Interviewer: The target is a bacterial protein, the cytotoxic translational repressor of a toxin-antitoxin stability system: MFPPPITVVETATFKNDADSLLGEEERLELITSLARNPEAGKVMPGTGGVRKLRFARAHEGKSGGYRVIYYFYNEDMPLFALMLYPKNAKCSLTQGERNALKQLARELIDSYNPR

The starting minibinder is: MSKLEKISKELQKEIKKDFKSFVSFEVRYDEKYGLDIYILENKKGIRMSVVAPEGQEEYAIKELKKHLKKLEEKQ

Backbone model:
């Protein structure tokens, strides 16, 4: 018996980040990684369920890691890839950024469950 | 023509008929994990990827259409 498919939706922000930071092969590896284990990232406090995952290719060797910000609520919704940034460009999200992610997560839930 | 290429062509025709915002569609295979990846991009630049184990093409297509319908409704 096979596991069900997982859908990953890249927001415009994530797509712009990925276009800038990743090759297509890396991007497929990232998408596949999220789909194989959607709960691998840890929930960030104060975000209403938004997760952060460390992503690095095995053969990278150096500080080529990325942080992936995404939302996964349940299998009735897609996994939403929200932001992508290099490990050394940002240590942590500000409170304002966390508040914005919380609002976005609420909007995504409302969009998939209208009313 | 491979099985994935055949599915991609047939599904692309169906997507163009039913979904106004469609721009591109392709199917990729991840040999390392035995996964089919169904990738669609719309006019707003939103990219959607359905990742499914090989052999679950009908299930993957069903999920793709379900989420496409939701995203189209939201614009």
């Amino acid at each position: 018996m096979f596991p069900p498919p997982i859908t990953v939706v890249e927001t415009a922000t994530f797509k712009n980040d990925a276009d800038s930071l990743l090759g297509e092969e890396e991007r497929l590896e990232l998408i596949t990684s999220l789909a194989r284990n959607p709960e691998a990232g840890k929930v960030m406090p104060g975000t209403g369920g938004v997760r952060k995952l460390r992503f690095a290719r095995a053969h990278e060797g150096k500080s080529g890691g990325y942080r992936v910000i995404y939302y996964f609520y349940n299998e009735d919704m897609p996994l939403f890839a929200l932001m992508l940034y290099p490990k050394n460009a940002k240590c942590s999200l500000t409170q304002g950024e966390r508040n914005a992610l919380k609002q976005l997560a609420r909007e995504l839930i409302d969009s998939y469950n209208p009313r | 023509m491979s099985k994935l290429e055949k599915i991609s062509k047939e599904l692309q025709k169906e997507i163009k008929k039913d979904f106004k915002s469609f721009v591109s569609f392709e199917v990729r295979y991840d040999e390392k994990y035995g996964l089919d990846i169904y990738i669609l991009e719309n006019k707003k630049g939103i990219r959607m990827s359905v990742v499914a184990p090989e052999g679950q093409e009908e299930y993957a297509i069903k999920e793709l259409k379900k989420h496409l319908k939701k995203l189209e409704e939201k614009q």

Where do they meet?

Designer: The binder's third strand pairs with the target strand from I6 to E10. Its sheet also covers the target helix bearing L28 and T32, while its second helix reaches target Y112. All structures and binding effects here are computed, not measured.

Interviewer: Binder K74, in that second helix, touches target S111. What does K74→M do?

Designer: Predicted affinity increases, so this becomes the parent, the design that further replacements build on. Methionine keeps the contact and adds target Y112, whose ring probably suits a nonpolar neighbour.

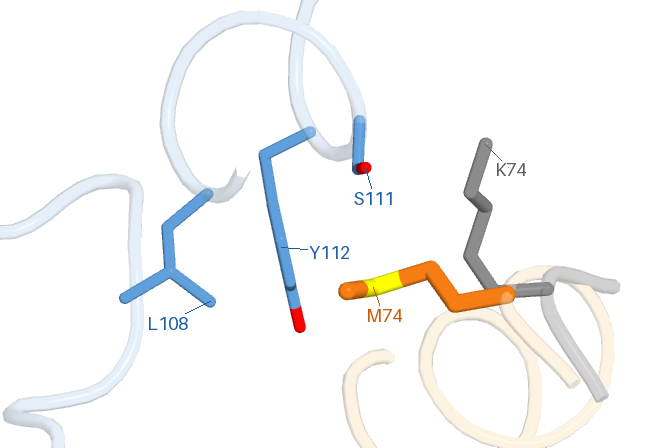
K74→M beside target L108, S111 and Y112, with the old side chain gray, the new one orange and target residues blue. The close-ups each come from a single predicted structure, whose polar contacts are dashed; some don't hold up in repeat predictions, and the text doesn't count them.

Interviewer: What about R28→K, D36→M and I37→V in the sheet? R28 meets target E25 and L28, D36 has no steady partner, and I37 touches target L28 and T32.

Designer: Together they are predicted to strengthen binding, and all carry forward. Binder K28 shifts the salt bridge to target E24, V37 keeps target L28, and M36 stays unengaged. Binder D30 gains a hydrogen bond to target T32. No single replacement can take the credit.

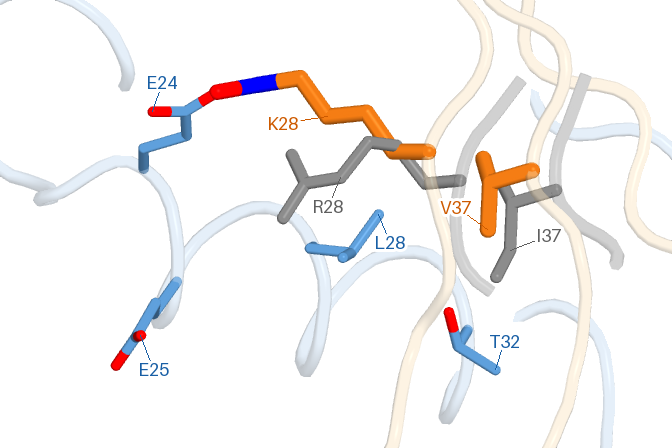
R28→K and I37→V with target E24, E25, L28 and T32.

Interviewer: And Y38→Q, M48→I and V51→P? Y38 has no steady target contact, M48 lies against target T7 and V9, and V51 against target P5 and A35.

Designer: Predicted affinity decreases sharply. I48 loses target T7, and P51 settles against target I31, T32 and A35. Proline may disturb strand pairing, but its effect isn't isolated.

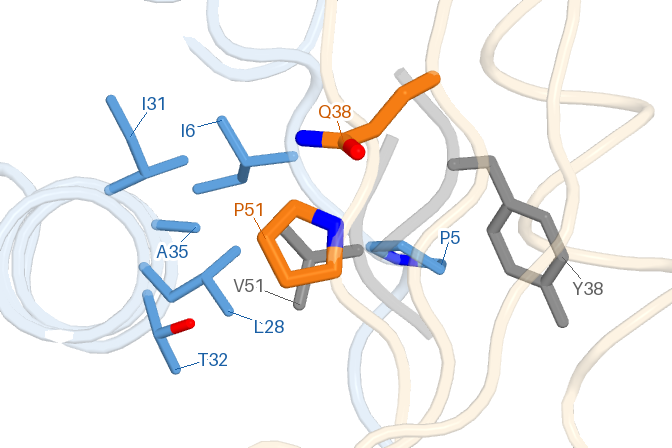
V51→P and Y38→Q with target P5, I6, L28, I31, T32 and A35.

Interviewer: What about Y38→Q alone, on the second strand?

Designer: That design is far less likely to bind, by the model. Glutamine has no steady target contact either, yet binder K28 and D30 lose contacts with the target helix. The tyrosine may support the binder's own fold.

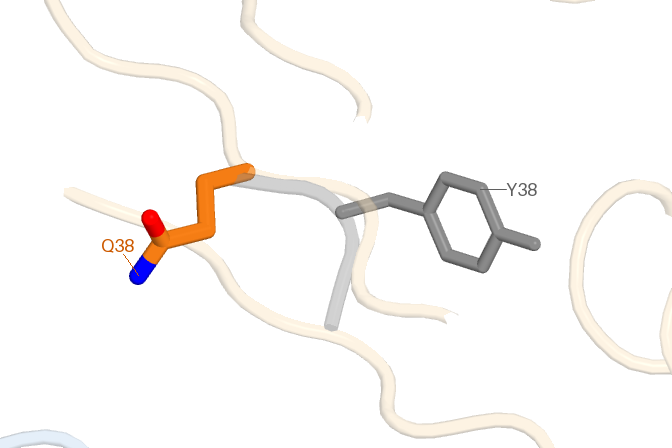
Y38→Q, with no target residue near enough to draw.

Interviewer: Binder R47 holds target E10 by a backbone hydrogen bond and a salt bridge, and M48 covers target T7 and V9. How do R47→L and M48→R fare?

Designer: They are predicted to weaken binding greatly. Both new residues only graze the target strand, and binder E41 loses target K15. The strand pairing probably slips.

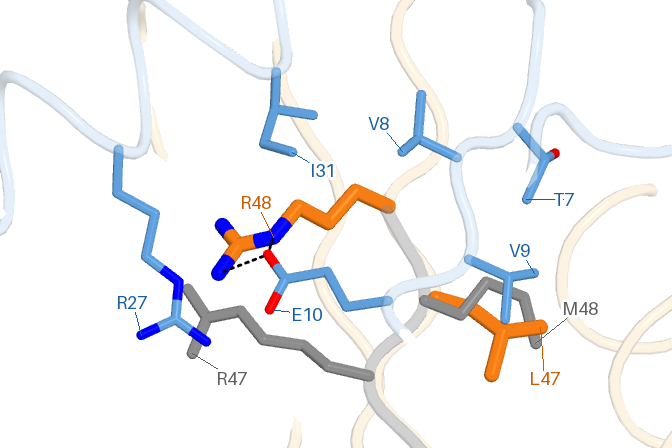
R47→L and M48→R near target T7 to E10, with the old binder overlaid on the new pose.

Interviewer: Binder L71, in the second helix, rests on target V9 and F80. What follows from L71→T?

Designer: Predicted affinity is about the same, and the parent stays. Threonine merely brushes target Y112, so the leucine's contacts appear dispensable.

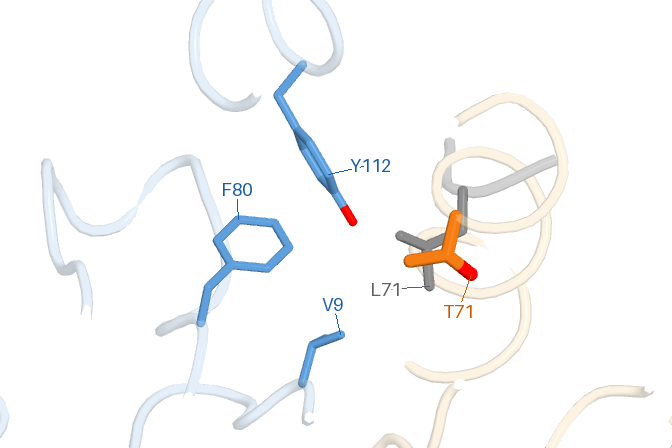
L71→T with target V9, F80 and Y112.

Interviewer: And E41→L, where the second strand forms a salt bridge with target K15?

Designer: There is a large decrease in predicted affinity. Leucine finds no steady partner, and binder D30 loses target T32. The charge pair probably helps position the sheet.

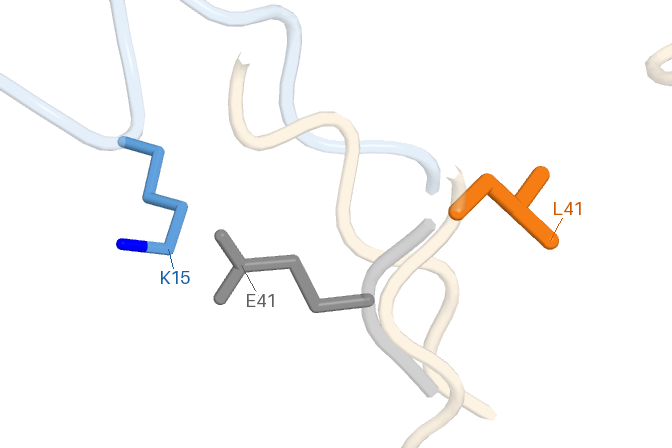
E41→L beside target K15.

Interviewer: Take K28→E, L35→Y and V50→M. K28 meets target E24 and L28, L35 touches target T32 and R36, and V50 touches target T7.

Designer: The model makes this design less likely to bind. Y35 reaches target P3 and R36, and M50 shifts to target P5. E28 loses the salt bridge, and an acid plausibly fits poorly near target E24, though any of these replacements could contribute.

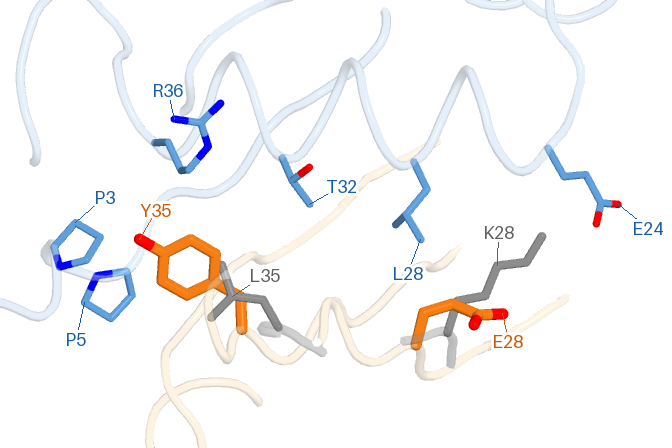
L35→Y and K28→E with target P3, P5, E24, L28, T32 and R36.

Interviewer: What of G45→T with R47→H? G45 skims target E10 to A12 and K15, while R47 contacts target E10 and R27.

Designer: Predicted affinity decreases steeply, and the binder cannot be placed reliably, so contacts offer no explanation. Crowding at the glycine's position or loss of the arginine's charge are possibilities.

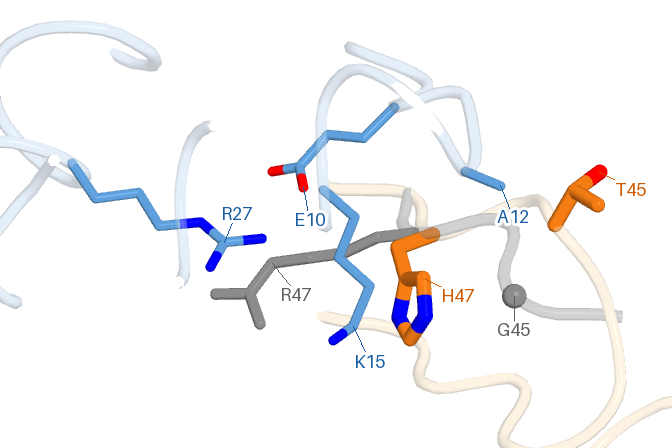
R47→H and G45→T with target E10, A12, K15 and R27.

Interviewer: And K28→H, Y33→K and S49→M? K28 pairs with target E24, loop residue Y33 touches target T32, S33 and R36, and S49 bonds to target V8 through the backbone.

Designer: This combination is predicted to weaken binding. H28 trades the salt bridge for a hydrogen bond, K33 pairs with target E29, and M49 adds contact with target V8, E10 and I31. Those contacts don't readily explain the decline.

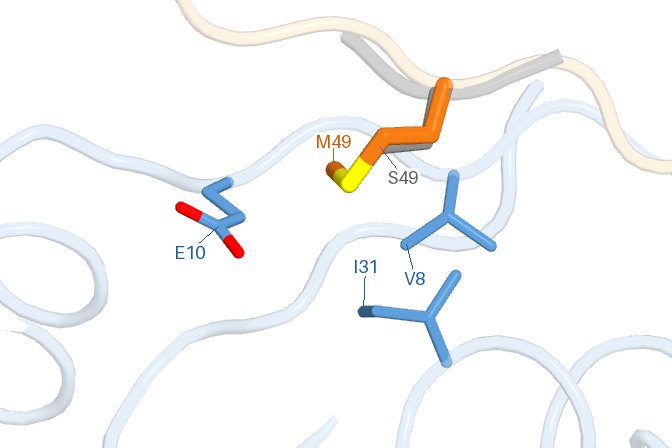
S49→M with target V8, E10 and I31.

Interviewer: How about D30→R and M48→I? D30, on the first strand, touches target L28 and bonds to T32, and M48 covers target T7 and V9.

Designer: This design is more likely to bind, by the model, and becomes the parent. R30 keeps the bond to target T32, adding another to the backbone of target L28 and a salt bridge with target E29. I48 preserves methionine's contacts, and binder V51 regains a backbone bond with target I6. Arginine's reach and charge plausibly help, although it isn't tried alone.

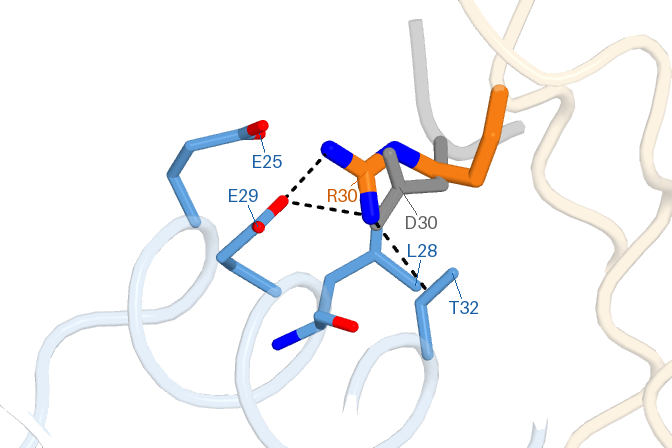
D30→R with target E25, L28, E29 and T32.

Interviewer: Consider V51→I, A52→L and M74→T. V51 meets target I6 and A35, A52 touches target P5, and M74 touches target S111 and Y112.

Designer: Predicted affinity decreases. I51 loses the backbone bond, L52 hardly reaches target P5, and T74 loses target Y112. Extra bulk may lift the strand's end, but the helix change could matter too.

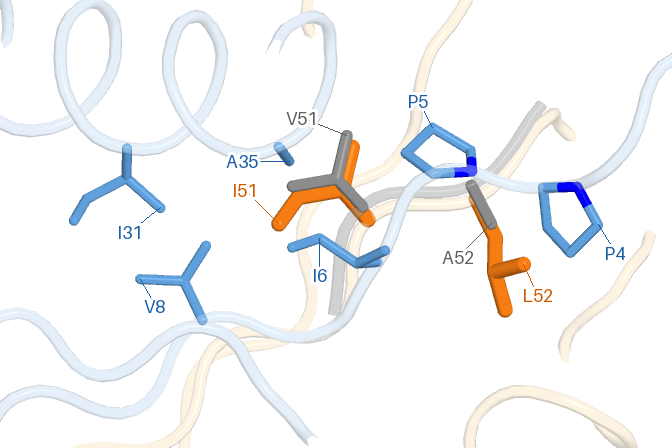
V51→I and A52→L with target P4, P5, I6, V8, I31 and A35.

Interviewer: And L35→R with S49→A? L35 leans on target R36, and S49 pairs with target V8.

Designer: Predicted binding hardly changes, so neither is kept. R35 sits near the like-charged target R36. A49 retains the backbone bond, which presumably needs no serine hydroxyl.

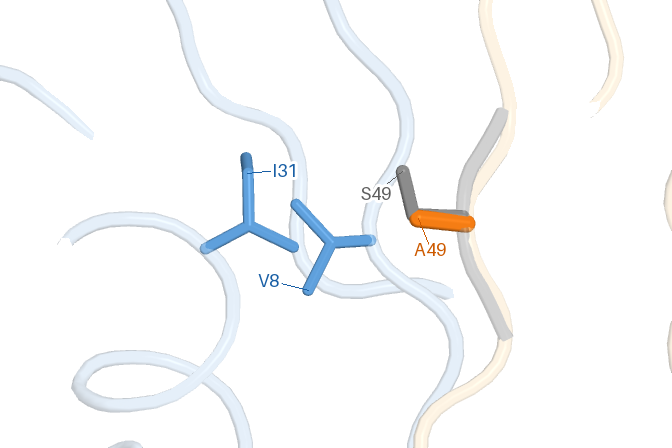
S49→A with target V8 and I31.

Interviewer: What about E41→D, I48→V and L71→A? E41 pairs with target K15, I48 touches target T7 and V9, and L71 touches target V9 and F80.

Designer: They are predicted to weaken binding severely. D41 and A71 have no steady partners, and V48 keeps only target V9. Aspartate may be too short for the salt bridge that leucine also loses, though the effects aren't separated.

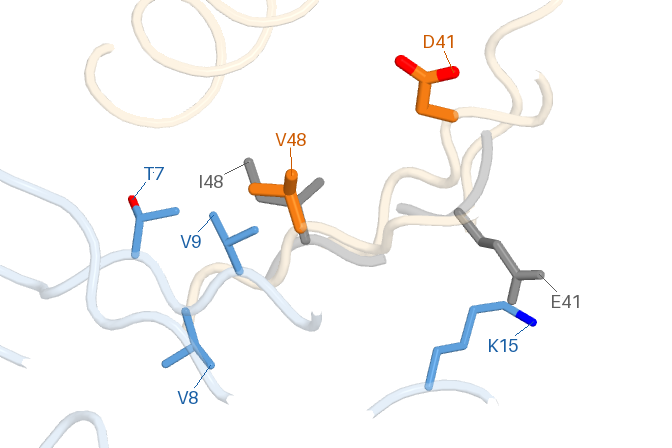
I48→V and E41→D with target T7, V8, V9 and K15.

Interviewer: How do V51→F, Y59→W and M74→H do? V51 meets target I6 and A35, helix residue Y59 touches target P5, and M74 touches target S111 and Y112.

Designer: Predicted affinity stays roughly level, and the parent stands. F51 spreads over target P5, I31, T32 and A35, W59 moves to target P4, and H74 loses target Y112. Phenylalanine's broader contact may offset that loss and its own missing backbone bond.

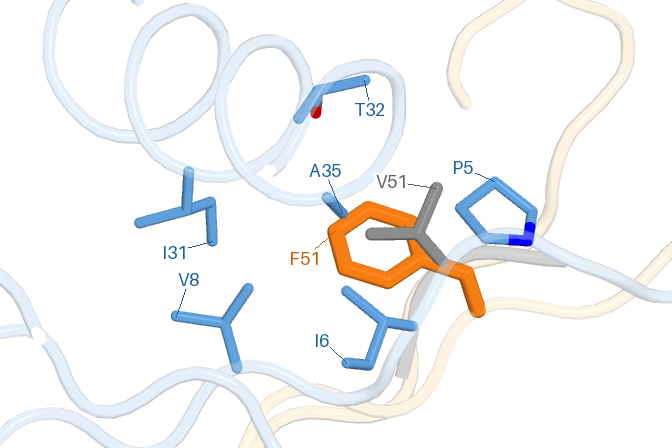
V51→F with target P5, I6, V8, I31, T32 and A35.

Interviewer: And K28→Y, where lysine pairs with target E24 and touches target L28?

Designer: By the model, it is about as likely to bind, so lysine stays. Tyrosine hydrogen-bonds to target E24 and still covers target L28, apparently an adequate substitute for the salt bridge.

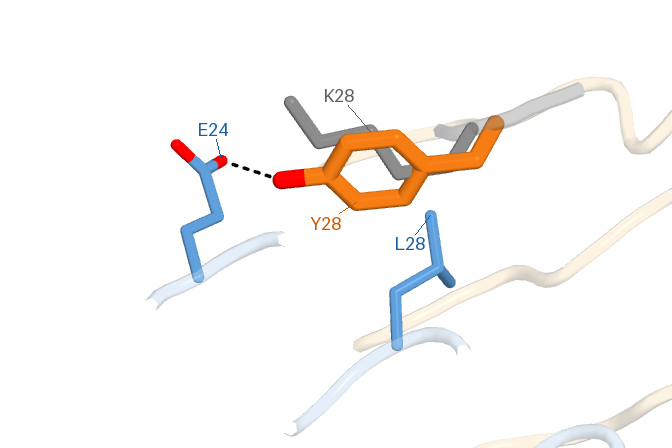
K28→Y with target E24 and L28.

Interviewer: What of Y33→R, V37→F and H67→M? Y33 bonds to target E29 and touches T32 and R36, and V37 touches target L28. H67, in the second helix, contacts target T7 and P78 and bonds to Y112.

Designer: Predicted affinity decreases greatly. R33 pairs with target E29 but approaches the positive R36, F37 adds target I31, and M67 keeps its neighbours without the hydrogen bond. Repulsion, crowding or the missing bond could each contribute.

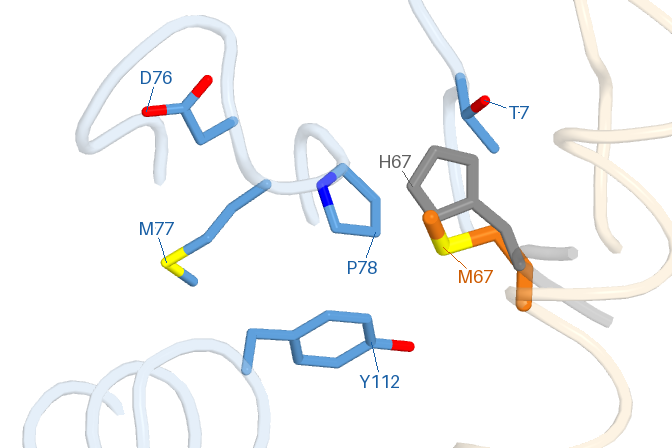
H67→M with target T7, D76, M77, P78 and Y112.

Interviewer: Which design comes out best?

Designer: The one carrying R28→K, D30→R, D36→M, I37→V, M48→I and K74→M, with predicted affinity far above the start: MSKLEKISKELQKEIKKDFKSFVSFEVKYREKYGLMVYILENKKGIRISVVAPEGQEEYAIKELKKHLKKLEEMQ

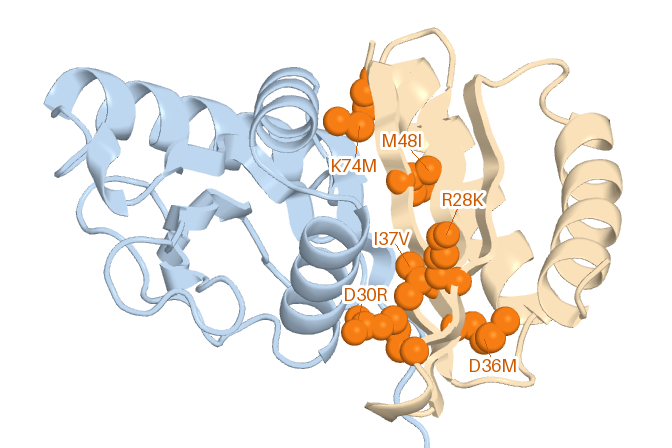
The final complex, with the target pale blue, the binder pale orange and side chains that differ from the start as orange spheres.

Interviewer: What does this target want from a binder?

Designer: The predictions favor a strand paired along target I6 to E10, with a nonpolar side chain at binder position 48. Beside it, they favor arginine at 47 facing target E10 and glutamate at 41 reaching target K15. Along the target's acidic helix, they favor long hydrogen-bond donors at binder positions 28 and 30. Near target Y112, they favor methionine at 74 and possibly histidine at 67.

They tolerate threonine at binder position 71, but disfavor shortening or neutralizing E41, and swapping Y38 for glutamine even though it makes no steady target contact. Less certainly, since these changes come in groups, they disfavor replacing R47, an acid at 28, proline at 51 and positive charge at 33.